# Designing a minibinder against Fibrobacter RelE

The target is the mRNA-degrading endonuclease RelE, the toxin of the Fibrobacter RelBE toxin-antitoxin system.

Target sequence: MVTTRRQKAPIMNENIDNLSKFDYIIKRYTVRITHKALKNLDKMPKPEQEKFFRLKTALETRGPEQPSFMNYSKLGMNMYHCHLSRKWVACWKNESGTLTIEVYYVGSRESAPYARH

Starting binder, the first template: SEMAEFQKTYDELERASKNADLAQLSKILLKLINLWQAIEGSPASLTIPAYKLKVKVRDLGEEVKSRILAAMAAQ

The two are predicted to dock like this:
Amino acid sequence: MVTTRRQKAPIMNENIDNLSKFDYIIKRYTVRITHKALKNLDKMPKPEQEKFFRLKTALETRGPEQPSFMNYSKLGMNMYHCHLSRKWVACWKNESGTLTIEVYYVGSRESAPYARH
Amino acid sequence: SEMAEFQKTYDELERASKNADLAQLSKILLKLINLWQAIEGSPASLTIPAYKLKVKVRDLGEEVKSRILAAMAAQ
Repeated sequence: MVTTRRQKAPIMNENIDNLSKFDYIIKRYTVRITHKALKNLDKMPKPEQEKFFRLKTALETRGPEQPSFMNYSKLGMNMYHCHLSRKWVACWKNESGTLTIEVYYVGSRESAPYARH
Repeated sequence: SEMAEFQKTYDELERASKNADLAQLSKILLKLINLWQAIEGSPASLTIPAYKLKVKVRDLGEEVKSRILAAMAAQ
């Protein structure tokens, strides 16, 4: 019987290498920004936008706890914040046992969800 | 602009992925990795347009990865 398939081993090795490279380079954590937070971010001064994207990179590589960022603290179970500058903050959450982080607020400190109790 | 060239590359890879076989999907995944790295290395990387394009690159990469894994599991 004529086989129509290529040998698995060479294709599997190349595919495994590329899959591993994708996971290593593109994500350790997946960071998503809600549409509302992204619209707020777009209205912010450019320097603060750049600081936020530095935070996003840190979240992707080191996870949800970011004690090196200004005024970092936990807001509760699985909920976190830091200051990007004196007036601007970011808030994110990470459901326990997941590699997904959701940034649900970026904007003025006065309008932050935790300031509204 | 550099962002326009990144967008063009993404559009070509998305188009190529629609009818790609396993070998083509593997090459497309590598090109998506390279595109991600190019965006990361650009001065534009700290901008909202670059973020939005990186989300598209990641999402297409996840789709391509899933199809590669499914094809490998079927063998």

All structures and outcomes here are computer predictions, untested by experiment.

## Round 1

Is combining Y51F, V55Y and E62F bad news for binding?

Result: Yes, predicted binding suffers, and the template stays. In binder helix 3, Y51 lies against target I33, L38, F53 and K56, E62 touches target F22, and V55 has no lasting contact. The variant loses a hydroxyl, gains bulk and cannot be placed reliably, so no single replacement can be blamed.

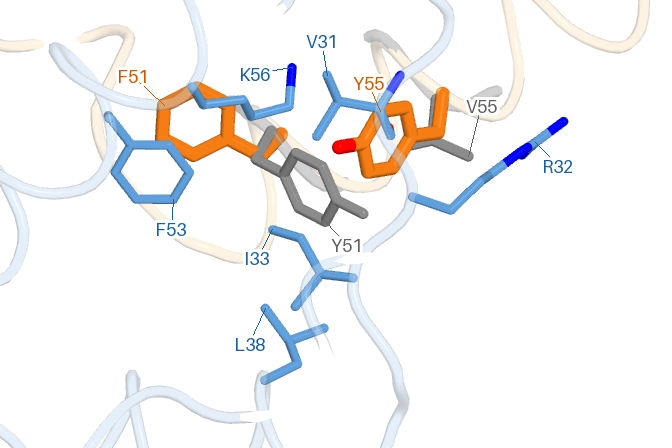
Y51F and V55Y, overlaid on the template's pose near target I33, L38, F53 and K56, with old side chains gray, new ones orange and target residues blue. Here and below, any dashes link polar atoms that lie close in one sampled model; the text goes by what most predictions agree on, which may be fewer bonds.

## Round 2

Does the Q75D variant lose affinity for the target?

Result: No, predicted affinity is about the same, and the template is unchanged. Neither side chain at the binder's C-terminus makes steady contact with the target, which probably explains why the added charge matters little.

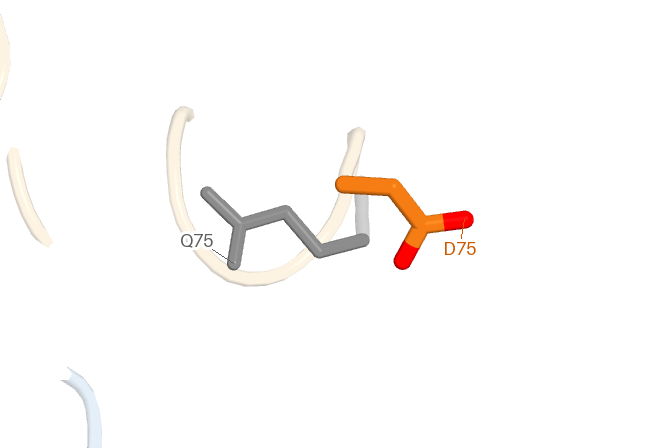
Q75D, with the old binder overlaid on the new pose and no target residue near enough to draw.

## Round 3

What would you expect S26T with Q75W to do to binding?

Result: Probably weaken it, so neither is kept. S26, in binder helix 2, hydrogen-bonds to target N15 and N18, while Q75 is free. The variant has no dependable pose. Threonine's extra methyl may crowd the polar site, but the terminal tryptophan could also contribute.

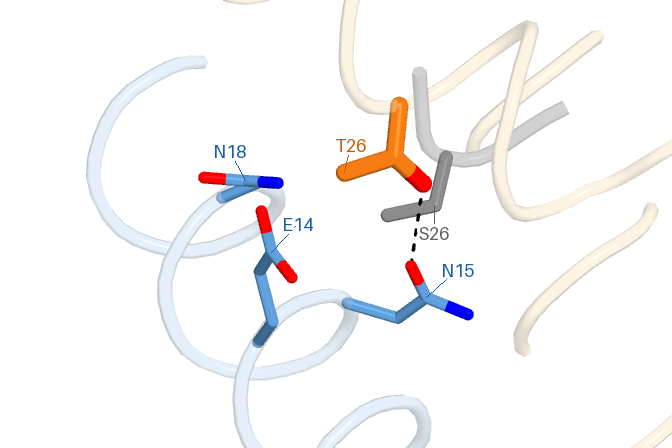
S26T beside target E14, N15 and N18.

## Round 4

Is E62F alone bad news for binding?

Result: No, the prediction is neutral, and the template stands. The ring keeps the contact with target F22 and reaches target I26, but binder I33 loses target I25, perhaps cancelling the gain. This replacement alone does not account for round 1.

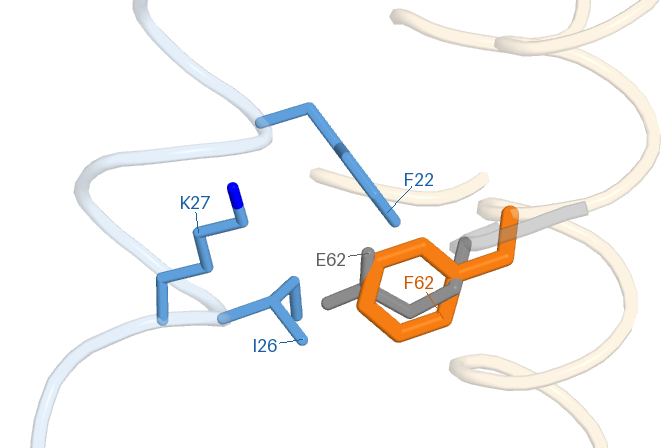
E62F beside target F22, I26 and K27.

## Round 5

Does the E62K variant lose affinity?

Result: No, it gains predicted affinity and becomes the template. Like glutamate, lysine rests against target F22, but it also brings a positive charge near target R32. That should be unfavorable, so the contacts do not explain the gain.

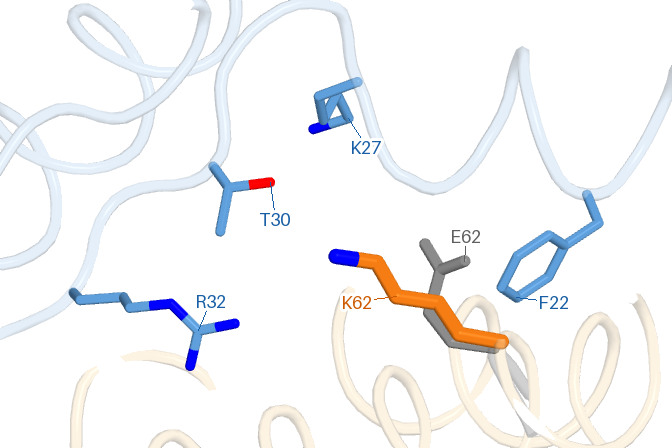
E62K with target F22, K27, T30 and R32.

## Round 6

What should K62D do to the strength of binding?

Result: Probably weaken it, so K62 stays. Aspartate still touches target F22, removes the like-charge pairing with target R32 and forms a salt bridge to target K27. Binder W36, however, loses its contact with target I25, a cost that may outweigh the bridge in this template.

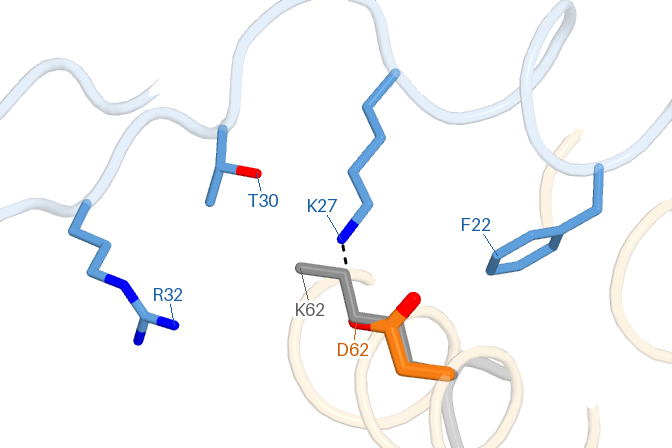
K62D with target F22, K27, T30 and R32.

## Round 7

Is S45G with K54Q bad news for binding?

Result: No, predicted binding rises, and both enter the template. K54, in binder helix 3, sits close to the similarly charged target K56, whereas neutral Q54 hydrogen-bonds to it. Binder L69 loses contact with target L19, and loop position 45 has no steady partner before or after. Relieving repulsion is a plausible cause, though glycine's effect is not separated out.

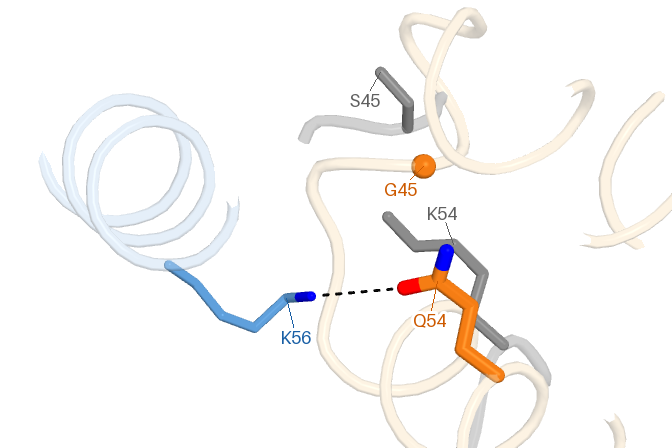
K54Q and S45G, with target K56.

## Round 8

On this template, does K62D lose affinity?

Result: No, predicted affinity grows, and D62 is carried forward. Position 62 leaves target F22 to lie against target K27 and form a salt bridge with it. Binder R58 also meets K27, despite their like charges, and binder W36 trades target I25 for E60.

The same replacement fares worse in round 6. With G45 and Q54 present, the interface apparently settles differently, so a replacement's value can depend on the rest of the binder.

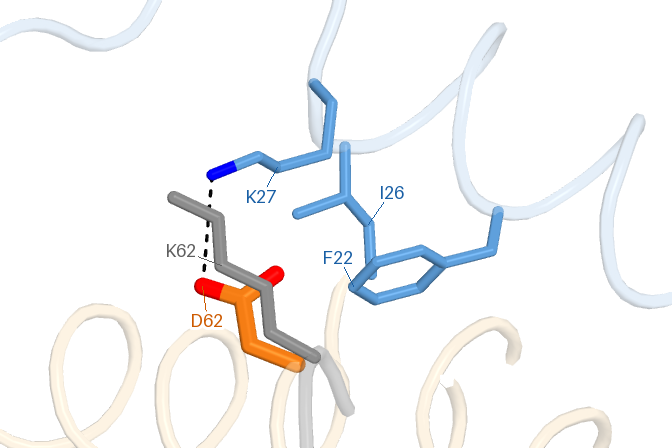
K62D near target F22, I26 and K27.

## Round 9

What do you expect from Q7E, E40Q and A44V together?

Result: Probably stronger binding, and all three join the template. At position 40 in binder helix 2, glutamine keeps the contact with target T57 and replaces a like-charge encounter with target E60 by a hydrogen bond. Binder R58's unfavorable approach to target K27 also eases. Positions 7 (helix 1) and 44 (loop) have no steady target contact either way, making E40Q the likeliest contributor, though it is not tested alone.

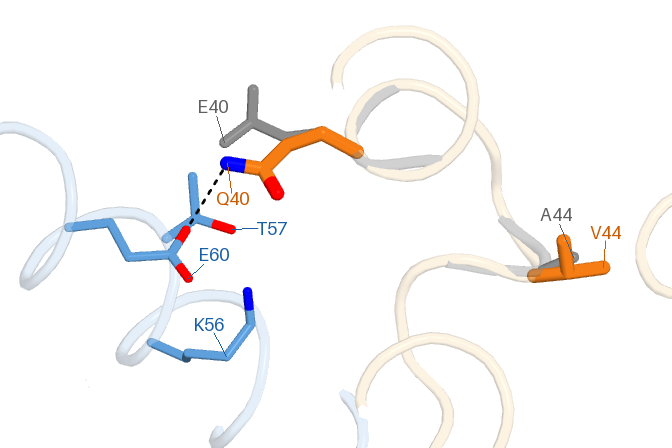
E40Q and A44V, with target K56, T57 and E60.

## Round 10

Is Y51W bad news for binding?

Result: Yes, predicted binding suffers badly, and Y51 stays. In this template, tyrosine hydrogen-bonds to the backbone of target I33 while nestling against target I33, L38, F53 and K56. Tryptophan reaches target V31 and F52 but gives up L38 and the hydrogen bond, and binder R58 again nears the charge of target K27. The site seems to suit tyrosine's shape and hydroxyl better than a larger ring.

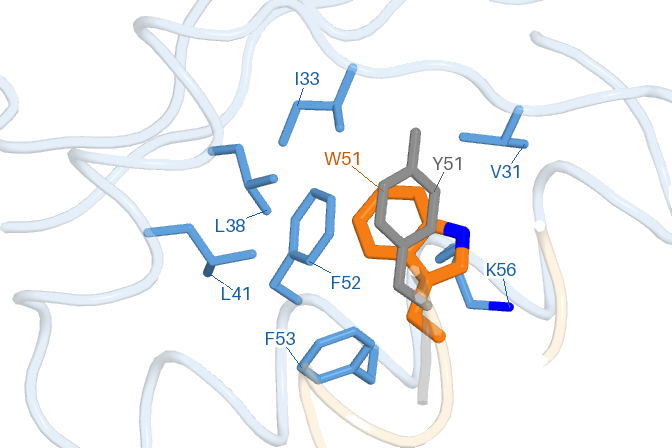
Y51W among target V31, I33, L38, L41, F52, F53 and K56.

## Round 11

Does the I48V variant lose affinity?

Result: Yes, predicted affinity falls, so I48 remains. Both side chains, in binder helix 3, touch target L38, L41, D42 and F53. With the partners unchanged, the inference is that valine, a carbon smaller, fills this largely hydrophobic site less snugly.

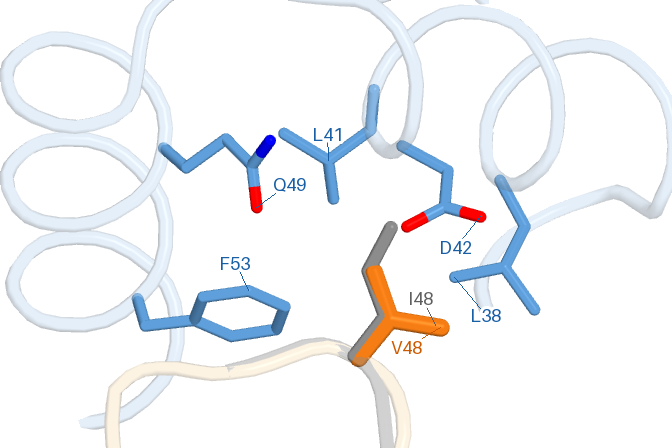
I48V among target L38, L41, D42, Q49 and F53.

## Round 12

How would you expect W36I to affect binding?

Result: Probably weaken it greatly, and the template keeps W36. From binder helix 2, tryptophan spans target I26 and E60. With isoleucine, no convincing pose emerges. Hydrophobicity alone seems insufficient here, and the broad ring's reach probably matters.

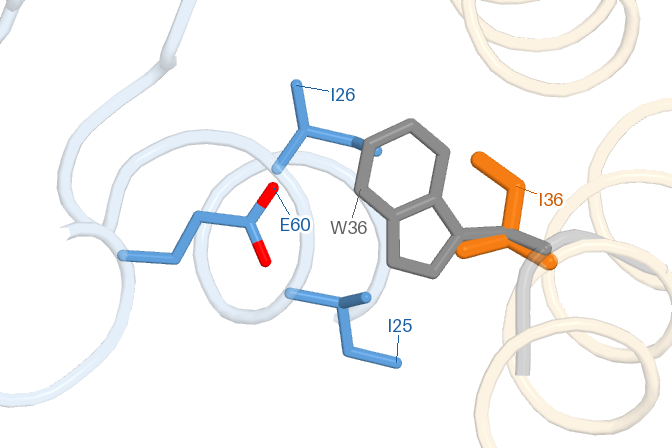
W36I near target I25, I26 and E60.

## Round 13

Is combining L29Y, Q40L and L46V bad news for binding?

Result: Yes, predicted binding drops sharply, and none is kept. In binder helix 2, Y29 retains leucine's contacts with target L19 and F22 but loses N18. L40 only grazes target T57 and cannot hydrogen-bond to target E60. In the loop, the shorter V46 keeps target E50 and F53 but misses R54. Binder S26 also loses a hydrogen bond to target N18. With several sites disturbed, the blame cannot be assigned.

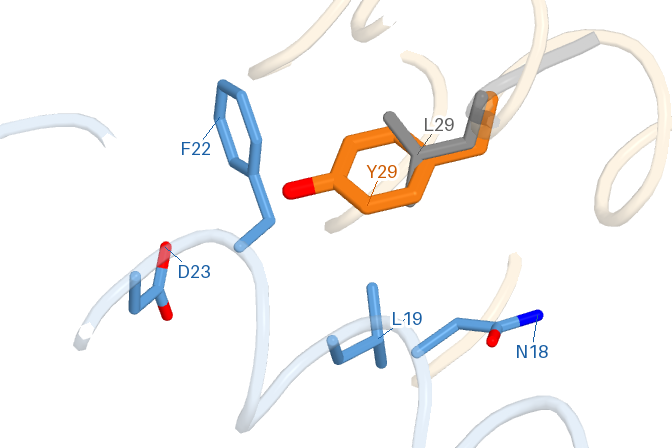
L29Y beside target N18, L19, F22 and D23.

## Round 14

Does the L29M variant lose affinity?

Result: Yes, it is predicted to lose a great deal, so L29 stays. Like tyrosine, methionine keeps target L19 and F22 but loses N18. Binder L22, W36 and Q40 lose packing against target N15, E60 and T57, respectively, and a new salt bridge from binder D59 to target R32 does not compensate. Leucine's compact, branched shape may seat the whole helix.

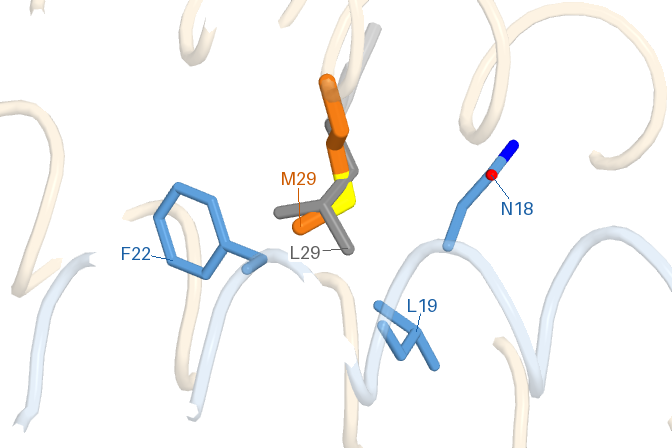
L29M beside target N18, L19 and F22.

## Round 15

What would you expect D62Y to do to binding?

Result: Probably weaken it severely, so D62 remains. Tyrosine exchanges the salt bridge to target K27 for packing against target F22 and I26. Binder W36 and Q40 both lose target E60, although Q40 now hydrogen-bonds to target T57. Phenylalanine makes the same ring contacts harmlessly in round 4, so the cost probably lies in losing this template's polar arrangement.

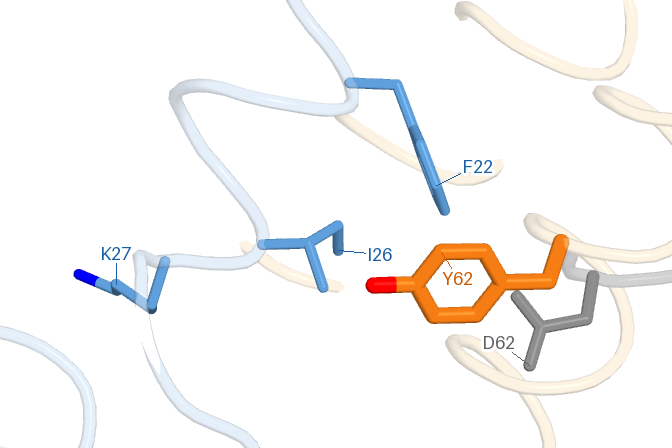
D62Y near target F22, I26 and K27.

## Round 16

Is the combination of S26N, W36Y and T47S bad news for binding?

Result: Yes, predicted binding declines, and the template holds. Binder N26 keeps hydrogen bonds to target N18 and touches target E14 and N15, but loses serine's hydrogen bond to N15. Binder L22 loses N15 too. Y36 still contacts target I26 and hydrogen-bonds to target E60, while loop position 47 only brushes target F53 either way. Disturbance around N15 may matter, but no replacement is isolated.

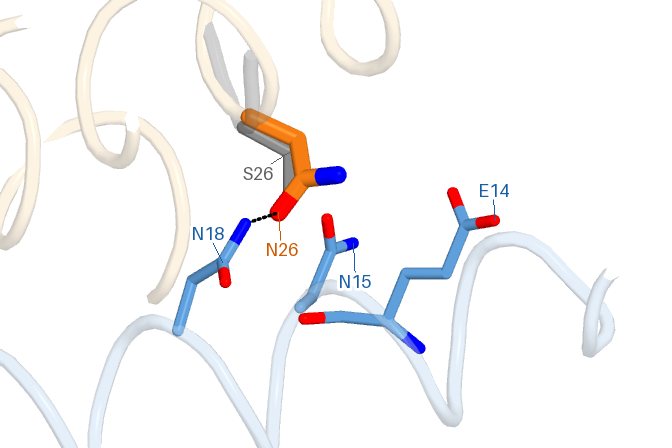
S26N beside target E14, N15 and N18.

## Round 17

Does the variant with Q40L and D62K lose affinity?

Result: Yes, the predicted loss is large, and neither is adopted. Binder L40 hardly reaches target T57 and forfeits the hydrogen bond to target E60. Binder K62 returns to target F22, giving up the salt bridge to target K27. Binder W36 and R58 also lose target E60 and K27, respectively. Either replacement, or both, could be responsible.

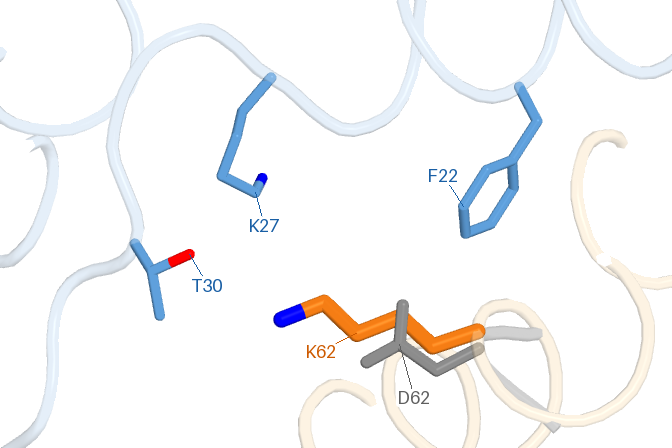
D62K near target F22, K27 and T30.

## What this target wants

The best design is the template from round 9, carrying Q7E, E40Q, A44V, S45G, K54Q and E62D relative to the start. It is predicted to bind far better than the starting binder, with a confidently modelled interface.

Final sequence: SEMAEFEKTYDELERASKNADLAQLSKILLKLINLWQAIQGSPVGLTIPAYKLQVKVRDLGDEVKSRILAAMAAQ

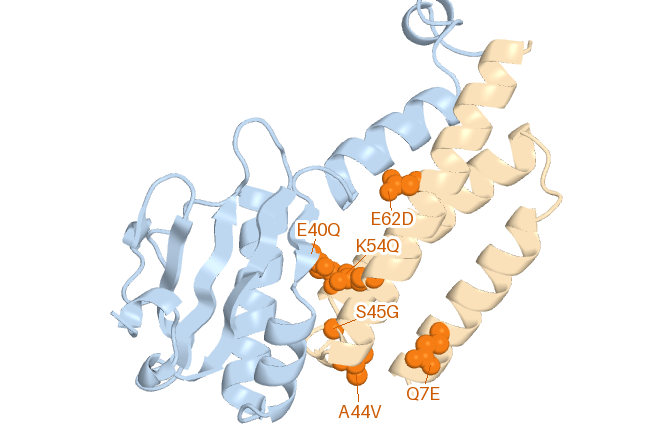
The final complex, with the target pale blue, the binder pale orange and side chains that differ from the start as orange spheres.

The predictions favor closely fitted side chains at the core of the interface. These are binder L29 against target N18, L19 and F22, a broad W36 across target I26 and E60, and I48 against target L38, L41 and F53. Binder Y51 both packs against target F53 and hydrogen-bonds to the backbone of target I33. Binder I33, L46 and I68 add packing, and binder K65 pairs with target D23, though none is varied alone.

Around that core, they favor matched polar groups: a small serine at binder position 26 for target N15 and N18, and neutral glutamines at 40 and 54 for target E60 and K56. That evidence comes from combined replacements. With G45 and Q54 in place, aspartate at 62 is favored opposite target K27.

The predictions argue against shrinking binder W36 or I48, enlarging Y51, reshaping L29, or trading the final polar contacts for hydrophobic bulk. A new contact, even a salt bridge, seems to help only when the rest of the interface accommodates it.